The target is a plasmid stabilization protein from Saganbacteria, or possibly one domain of it.

Target sequence: MIYFFKPSFKRLFKKLQALKRDQVLEAIEALKIVLESKKSIEGLGLKLLSNNIWEIRSSLKDRIIFTFDDEIITFVLVGNHDEVKRYLKNL

Starting nanobody, numbered sequentially along the chain: QVQLQESGGGLVQAGGSLRLSCAASGSVSSDDLMGWYRQAPGKQREFVAISGEDEIYYAGSVKGRFTISRDNAKNTVYLQMNSLEPEDTAVYYCNVRTDFNNYWGQGTQVTVSA

Backbone model:
């Protein structure tokens, strides 16, 4: 698996409070375990949105949007439901 | 829309070199991923190399022999292939990955003779 972080993700991540940044890092680590060991993890909220676009949850309200195909994972967005919906609509 | 034009393929003897080029037209940013995949007859398409903004990755089988580079002003990615082996014979595909879309070229044939 190859992991990339888009500049959009990096900017949104840097704006998060420290607790939320830790939760995002924990969710990404959990995702890596799921993808590499094929072990399911409860609470991660792994969900296919469309084609190759996926989401996981970093908390009750926050989500991480990434793409996955050809063994490449690219993190694009992080934020709450309304923020993520706004970004996807404006794309 | 992104359109990809590959060039530079051909026939070469083992130990030789080739340089592939892929020009991208349309909306491509310097932070989009550009890379190369290949497909030999009867095999699955496999990863060769990919370049992001600050990161470059190679397949283990080509590391040290192949070099990916890009010219963001021309939206062009290159693959310098040195020390070619018959096992490198394949159709090589250019690949561009934007935020949510994945684009492929038509491919260029590389044939390495013993």
């Amino acid at each position: 698996m190859i992991y990339f972080f888009k500049p959009s993700f990096k900017r949104l991540f840097k704006k998060l409070q420290a607790l939320k940044r830790d939760q995002v890092l924990e969710a990404i680590e959990a995702l890596k375990i799921v993808l590499e060991s094929k072990k399911s993890i409860e609470g991660l909220g792994l969900k296919l949105l469309s084609n190759n676009i996926w989401e996981i949850r970093s908390s009750l309200k926050d989500r991480i949007i990434f793409t996955f195909d050809d063994e490449i994972i690219t993190f694009v967005l992080v934020g709450n439901h309304d923020e993520v919906k706004r970004y996807l609509k404006n794309l | 829309q992104v359109q990809l034009q590959e060039s530079g393929g051909g026939l070469v003897q083992a130990g030789g070199s080739l340089r592939l080029s892929c020009a991208a037209s349309g909306s491509v940013s310097s932070d989009d991923l550009m890379g190369w995949y290949r497909q030999a007859p009867g095999k699955q398409r496999e990863f060769v190399a990919i370049s992001g903004e600050d990161e470059i990755y190679y397949a283990g089988s080509v590391k040290g022999r192949f070099t990916i580079s890009r010219d963001n002003a021309k939206n062009t990615v290159y693959l310098q292939m040195n020390s070619l082996e018959p096992e490198d014979t394949a159709v090589y595909y250019c690949n561009v990955r934007t935020d949510f879309n994945n684009y492929w070229g038509q491919g260029t044939q590389v044939t390495v003779s013993a």

All structures and outcomes here are computed predictions, and none comes from an assay.

## Variant 1

Q: What does R97T do in the binder's CDR3?

A: It is predicted to destabilize the complex greatly. R97 forms salt bridges with target D69 and D70 and rests against target I72. With threonine, no reliable binding pose emerges, probably because a short, neutral side chain cannot pair with those acids.

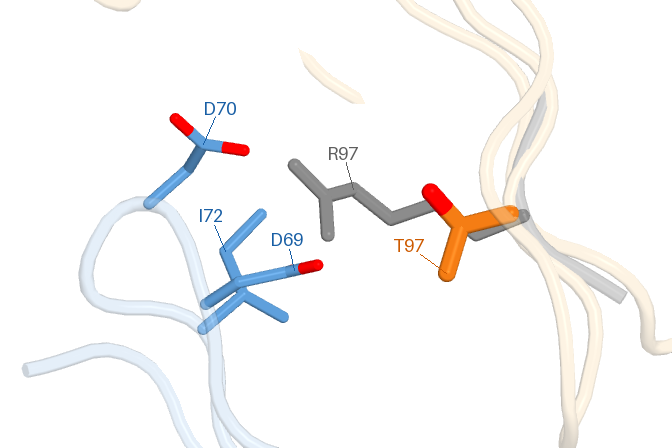
R97T, laid onto the earlier design's pose near target D69, D70 and I72, with the old side chain gray, the new one orange and target residues blue. These views use one predicted model apiece and draw its polar contacts as dashes; the text counts only contacts that most of the models share.

## Variant 2

Q: How does Y57N, in CDR2, fare?

A: This variant is expected to be a weaker binder, and its placement is uncertain. Y57 lies against I2 and F4, hydrophobic residues on a target strand. A small, polar asparagine would likely cover them less well than an aromatic ring.

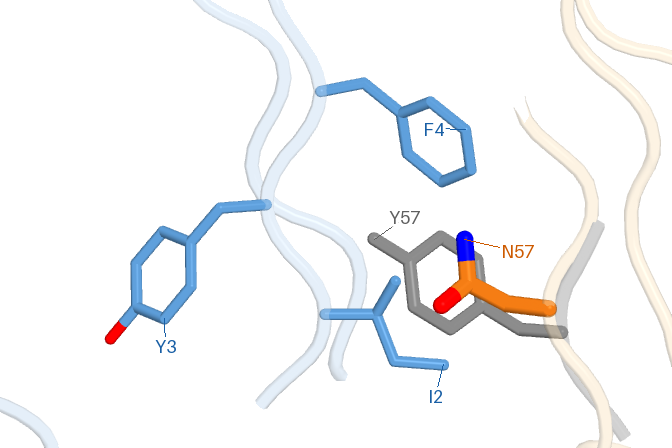
Y57N beside target I2, Y3 and F4.

## Variant 3

Q: What follows from D99L in CDR3?

A: The prediction is about level. Leucine gives up D99's salt bridge with target K6, keeps the contact with target V76 and reaches target L91. Elsewhere, binder D54 pairs with target K10, Y57 hydrogen-bonds to the backbone of target Y3 and I50 touches target I2. However, binder Y37 and R45 let go of target D70, and F100 leaves target V76. Gains and losses seem to cancel.

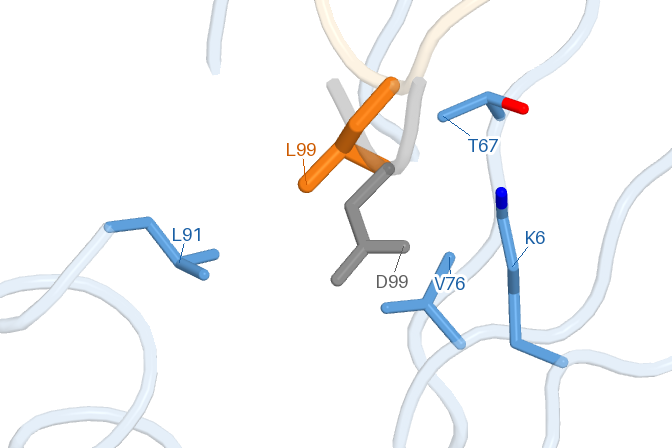
D99L with target K6, T67, V76 and L91.

## Variant 4

Q: And D99N at the same position?

A: Predicted binding is essentially unchanged. Asparagine stays against target V76 but loses the salt bridge with target K6. Binder D31 and D32 also pair with that lysine, which may make this charge dispensable here.

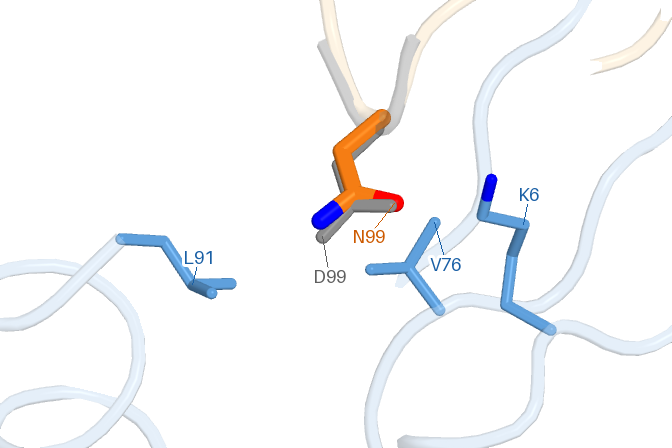
D99N with target K6, V76 and L91.

## Variant 5

Q: What happens with R97S in CDR3?

A: The variant comes out far behind in the prediction. As with threonine, the model finds no dependable pose to replace the one in which R97 pairs with target D69 and D70. Small hydroxyl side chains appear to lack the charge or reach needed.

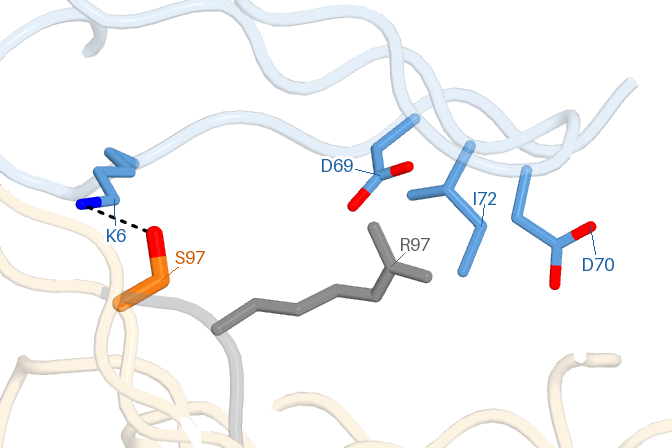
R97S near target K6, D69, D70 and I72.

## Variant 6

Q: How does R97K compare?

A: It is expected to be a stronger binder and becomes the best design so far. Lysine keeps the salt bridge with target D70 and the contact with target I72, but rests against target D69 without the ion pair. Binder N102 also settles against D69. A long, positive side chain seems to be the requirement, though the contacts do not clearly show why lysine beats arginine.

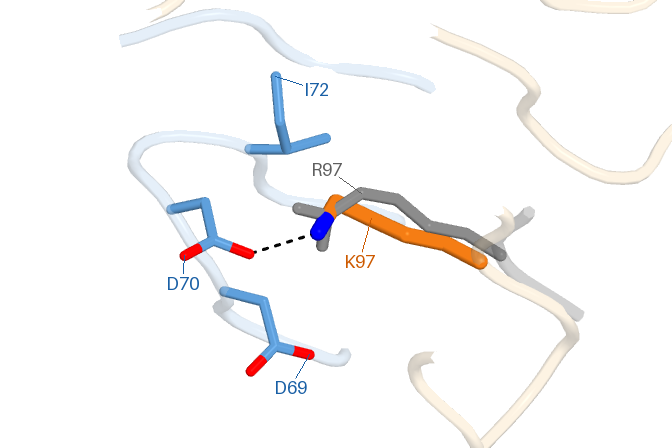
R97K with target D69, D70 and I72.

## Variant 7

Q: What do E55V and Y57I do together in CDR2?

A: The pair is predicted to destabilize the complex severely. Binder E55 and Y57 both lie against target F4, with Y57 also covering target I2, and the variant has no trustworthy pose. The shorter, branched replacements may fit poorly despite being hydrophobic. Losing the ring is a suspect, given Y57N, but the substitutions cannot be separated.

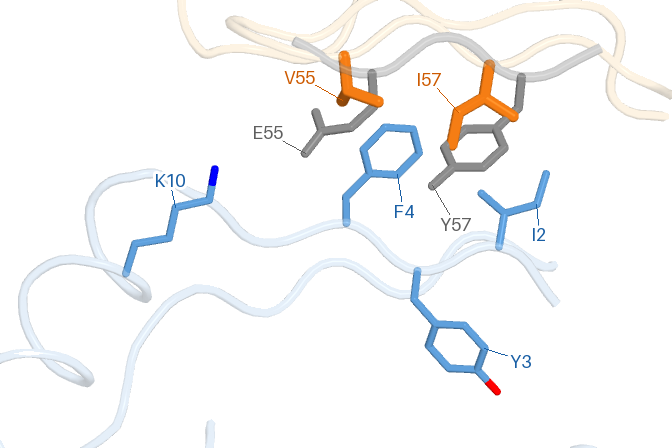
E55V and Y57I near target I2, Y3, F4 and K10.

## Variant 8

Q: What is the effect of D31T in CDR1?

A: It makes no appreciable difference to the prediction. Threonine loses the salt bridge with target K6 but preserves the backbone hydrogen bond to K6 and the contact with target P7. A backbone bond needs no particular side chain, and binder D32 and D99 still supply negative charge.

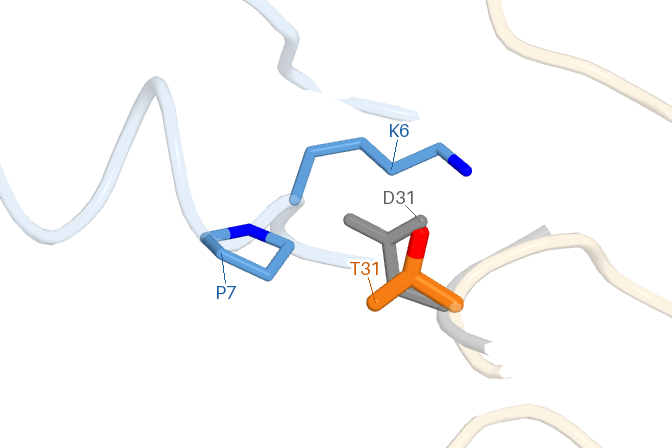
D31T beside target K6 and P7.

## Variant 9

Q: How do I50V and G52F fare in CDR2?

A: Together they come out ahead in the prediction, and both join K97 in the best design so far. Valine keeps isoleucine's contacts with target F4 and I72. Where glycine only grazed F4, phenylalanine lies along target F4, F5 and K6. Binder L33 gains contact with I72, while D31 loses its salt bridge with K6. Filling empty space with a ring is a plausible explanation, but neither substitution is tested alone.

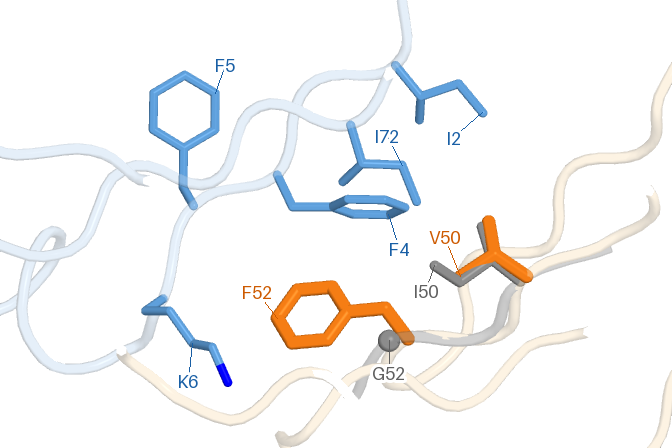
I50V and G52F with target I2, F4, F5, K6 and I72.

## Variant 10

Q: What does D31W do in CDR1?

A: A weaker binder is expected. Tryptophan makes the same backbone hydrogen bond to target K6 and the same contact with target P7 as aspartate, so the contacts do not explain the drop. Since threonine was tolerated earlier, bulk is a likelier cause than lost charge.

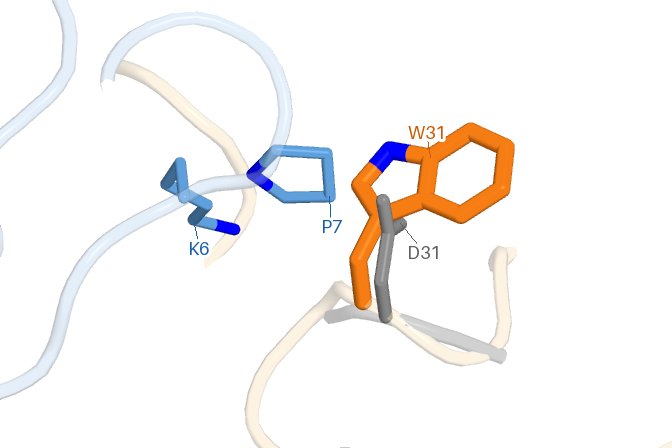
D31W beside target K6 and P7.

## Variant 11

Q: What comes of combining D32K and L33W in CDR1?

A: The combination falls far behind in the prediction, with no credible pose. Binder D32 pairs with target K6, so lysine would bring like charges together. Binder L33 nestles against target F4 and I72, where tryptophan may be too large. Either or both could be responsible.

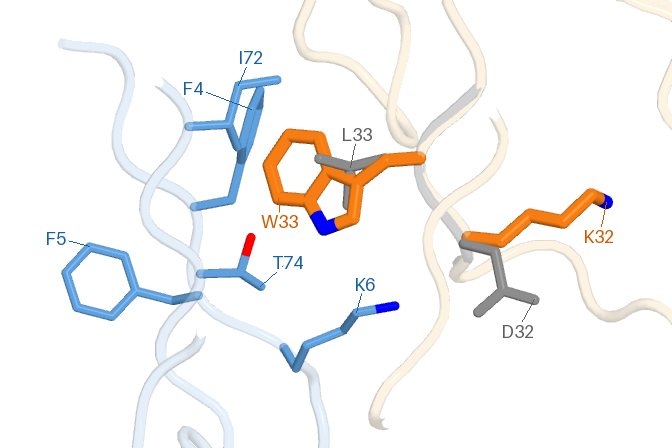
D32K and L33W, laid onto the earlier design's pose near target F4, F5, K6, I72 and T74.

## Variant 12

Q: How does D32S in CDR1 fare alongside F100A in CDR3?

A: The pair is predicted to stabilize the complex, and both enter the best design so far. Serine drops the salt bridge with target K6 and makes no lasting contact. F100 lay against target I53, T67, V76, L88 and L91, whereas alanine only brushes target N51 and N52.

Neighboring contacts shift too. Binder D31 moves from target P7 to K6, and binder E53 meets P7. K97 leaves target I72 to lean on D70, while Y37 loses a hydrogen bond to the D70 backbone. These changes do not readily explain the gain, though the nanobody may seat more comfortably without the ring.

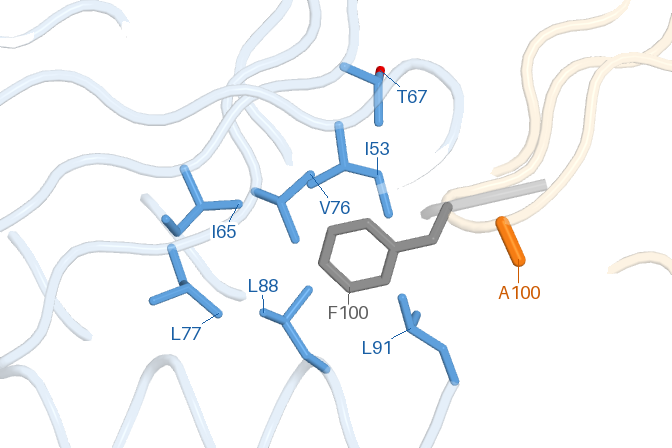
F100A with target I53, I65, T67, V76, L77, L88 and L91.

## Variant 13

Q: What does D99L do in this background?

A: It is now expected to be a much weaker binder. Leucine touches target V76 and L91 but forfeits D99's salt bridge with target K6 and hydrogen bond to target Y87. Binder D31 also slips off K6. The same substitution was neutral when binder D31 and D32 both paired with that lysine. With those pairings gone, D99 probably matters far more.

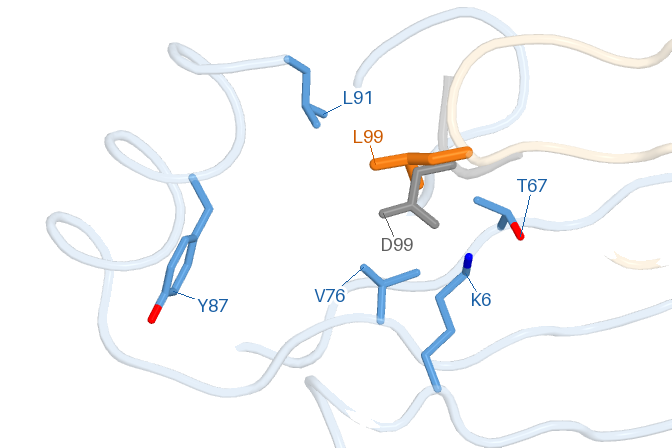
D99L with target K6, T67, V76, Y87 and L91.

## Variant 14

Q: What happens when V50I and A100F restore the original residues in CDR2 and CDR3?

A: The variant comes out behind in the prediction. Phenylalanine regains the mostly hydrophobic patch around target I53, V76 and L91, but isoleucine keeps only target F4 and loses I72. Binder L33 also leaves I72, K97 shifts from target D69 to I72, and D31 from target K6 to P7. Covering the patch may compromise the fit elsewhere, although neither substitution is isolated.

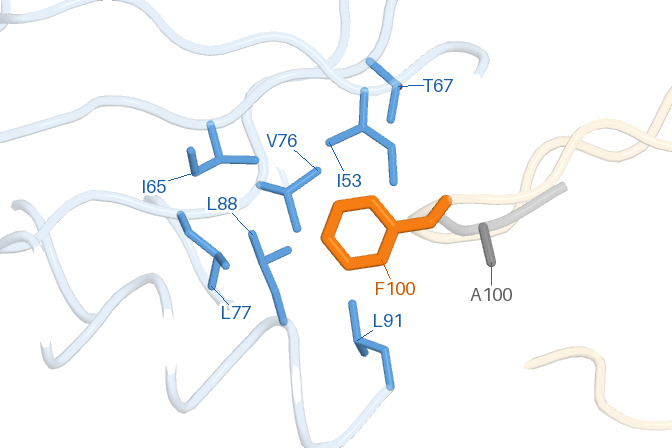
A100F with target I53, I65, T67, V76, L77, L88 and L91.

## Variant 15

Q: What about S32D alone, in CDR1?

A: It is predicted to stabilize the complex and is kept in the best design so far. Aspartate restores the salt bridge with target K6, which likely explains its advantage over the unengaged serine. The design now differs from variant 9 only by F100A, so the gain in variant 12 points to alanine, apparently in spite of D32S.

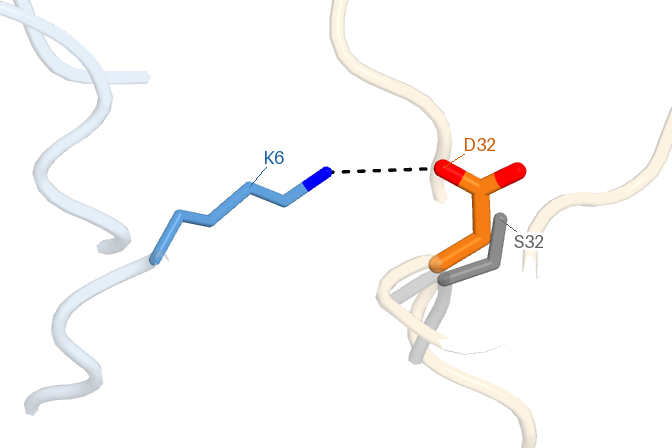
S32D beside target K6.

## Variant 16

Q: How does N101R, in CDR3, fare?

A: The predicted complex is about as stable as before. Asparagine only skims target N51 and N52, and arginine finds no consistent partner. A charge probably adds little at this edge of the interface.

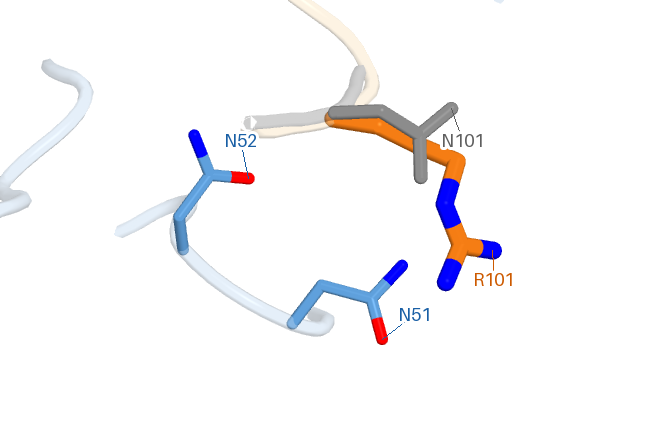
N101R near target N51 and N52.

## Variant 17

Q: What results from L33Y in CDR1 with D99E in CDR3?

A: A far weaker binder is expected, and no pose can be assigned with confidence. Tyrosine may crowd the space L33 occupies against target F4 and I72. Glutamate keeps the charge, but its extra length could disturb D99's salt bridge with target K6 and hydrogen bond to target Y87. Their separate effects are unknown.

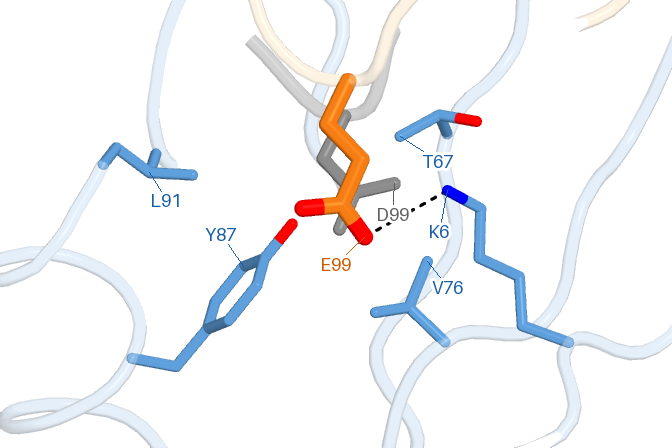
D99E with target K6, T67, V76, Y87 and L91.

## Variant 18

Q: What does N102Q do in CDR3?

A: It is predicted to destabilize the complex substantially. Asparagine rests on target D69 and hydrogen-bonds to target D70, while glutamine stays on D69 and bonds to it instead. Binder W104 loses contact with D70, and D31 loses the salt bridge it had regained with target K6, although D99 presses closer to K6. One extra methylene seems enough to upset the arrangement.

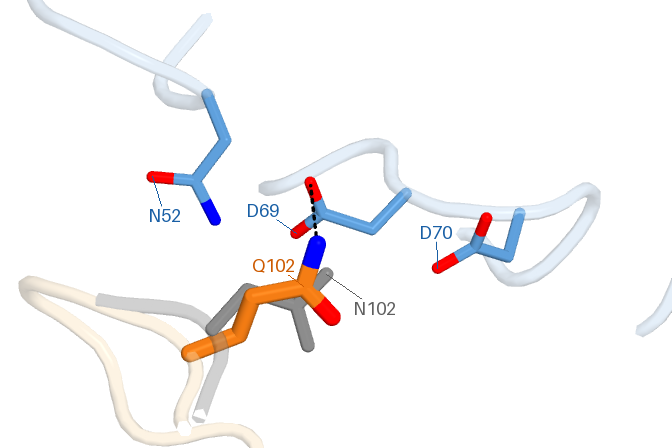
N102Q with target N52, D69 and D70.

## The resulting design

The best design overall is variant 15, which carries I50V, G52F, R97K and F100A. It comes out far ahead of the starting nanobody in the prediction, with a confidently modelled interface.

Final sequence: QVQLQESGGGLVQAGGSLRLSCAASGSVSSDDLMGWYRQAPGKQREFVAVSFEDEIYYAGSVKGRFTISRDNAKNTVYLQMNSLEPEDTAVYYCNVKTDANNYWGQGTQVTVSA

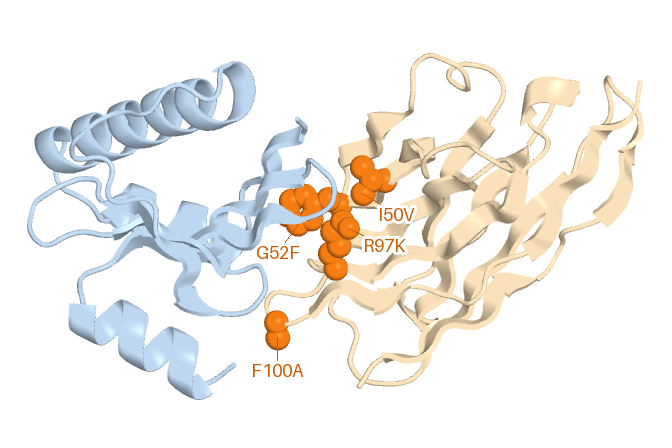
The whole final complex, with the target pale blue, the binder pale orange and side chains that differ from the start as orange spheres.

## What the target wants

At target D69 and D70, the predictions favor a long, positive side chain at binder position 97, preferably lysine, and asparagine over glutamine at 102. Framework residues Y37, R45 and W104 complete the contacts around D70.

Target K6 favors acidic partners, particularly binder D32 and D99, with D99 also bonding to target Y87. Losing one such charge can be tolerated while others remain, but removing the last pairing appears costly.

The hydrophobic strand surface at target I2, F4 and I72 is best covered in these predictions by aromatic Y57 and F52 alongside the smaller L33 and V50, supported by binder F47 and E55. Position 100 does better with alanine than phenylalanine, despite touching less of the target.

The predictions argue against short, neutral residues at binder position 97, losing the ring at 57 and tryptophan at 31. Large aromatics at 33, lysine at 32, valine at 55 and glutamate at 99 also warrant caution, though each is tested only in combination.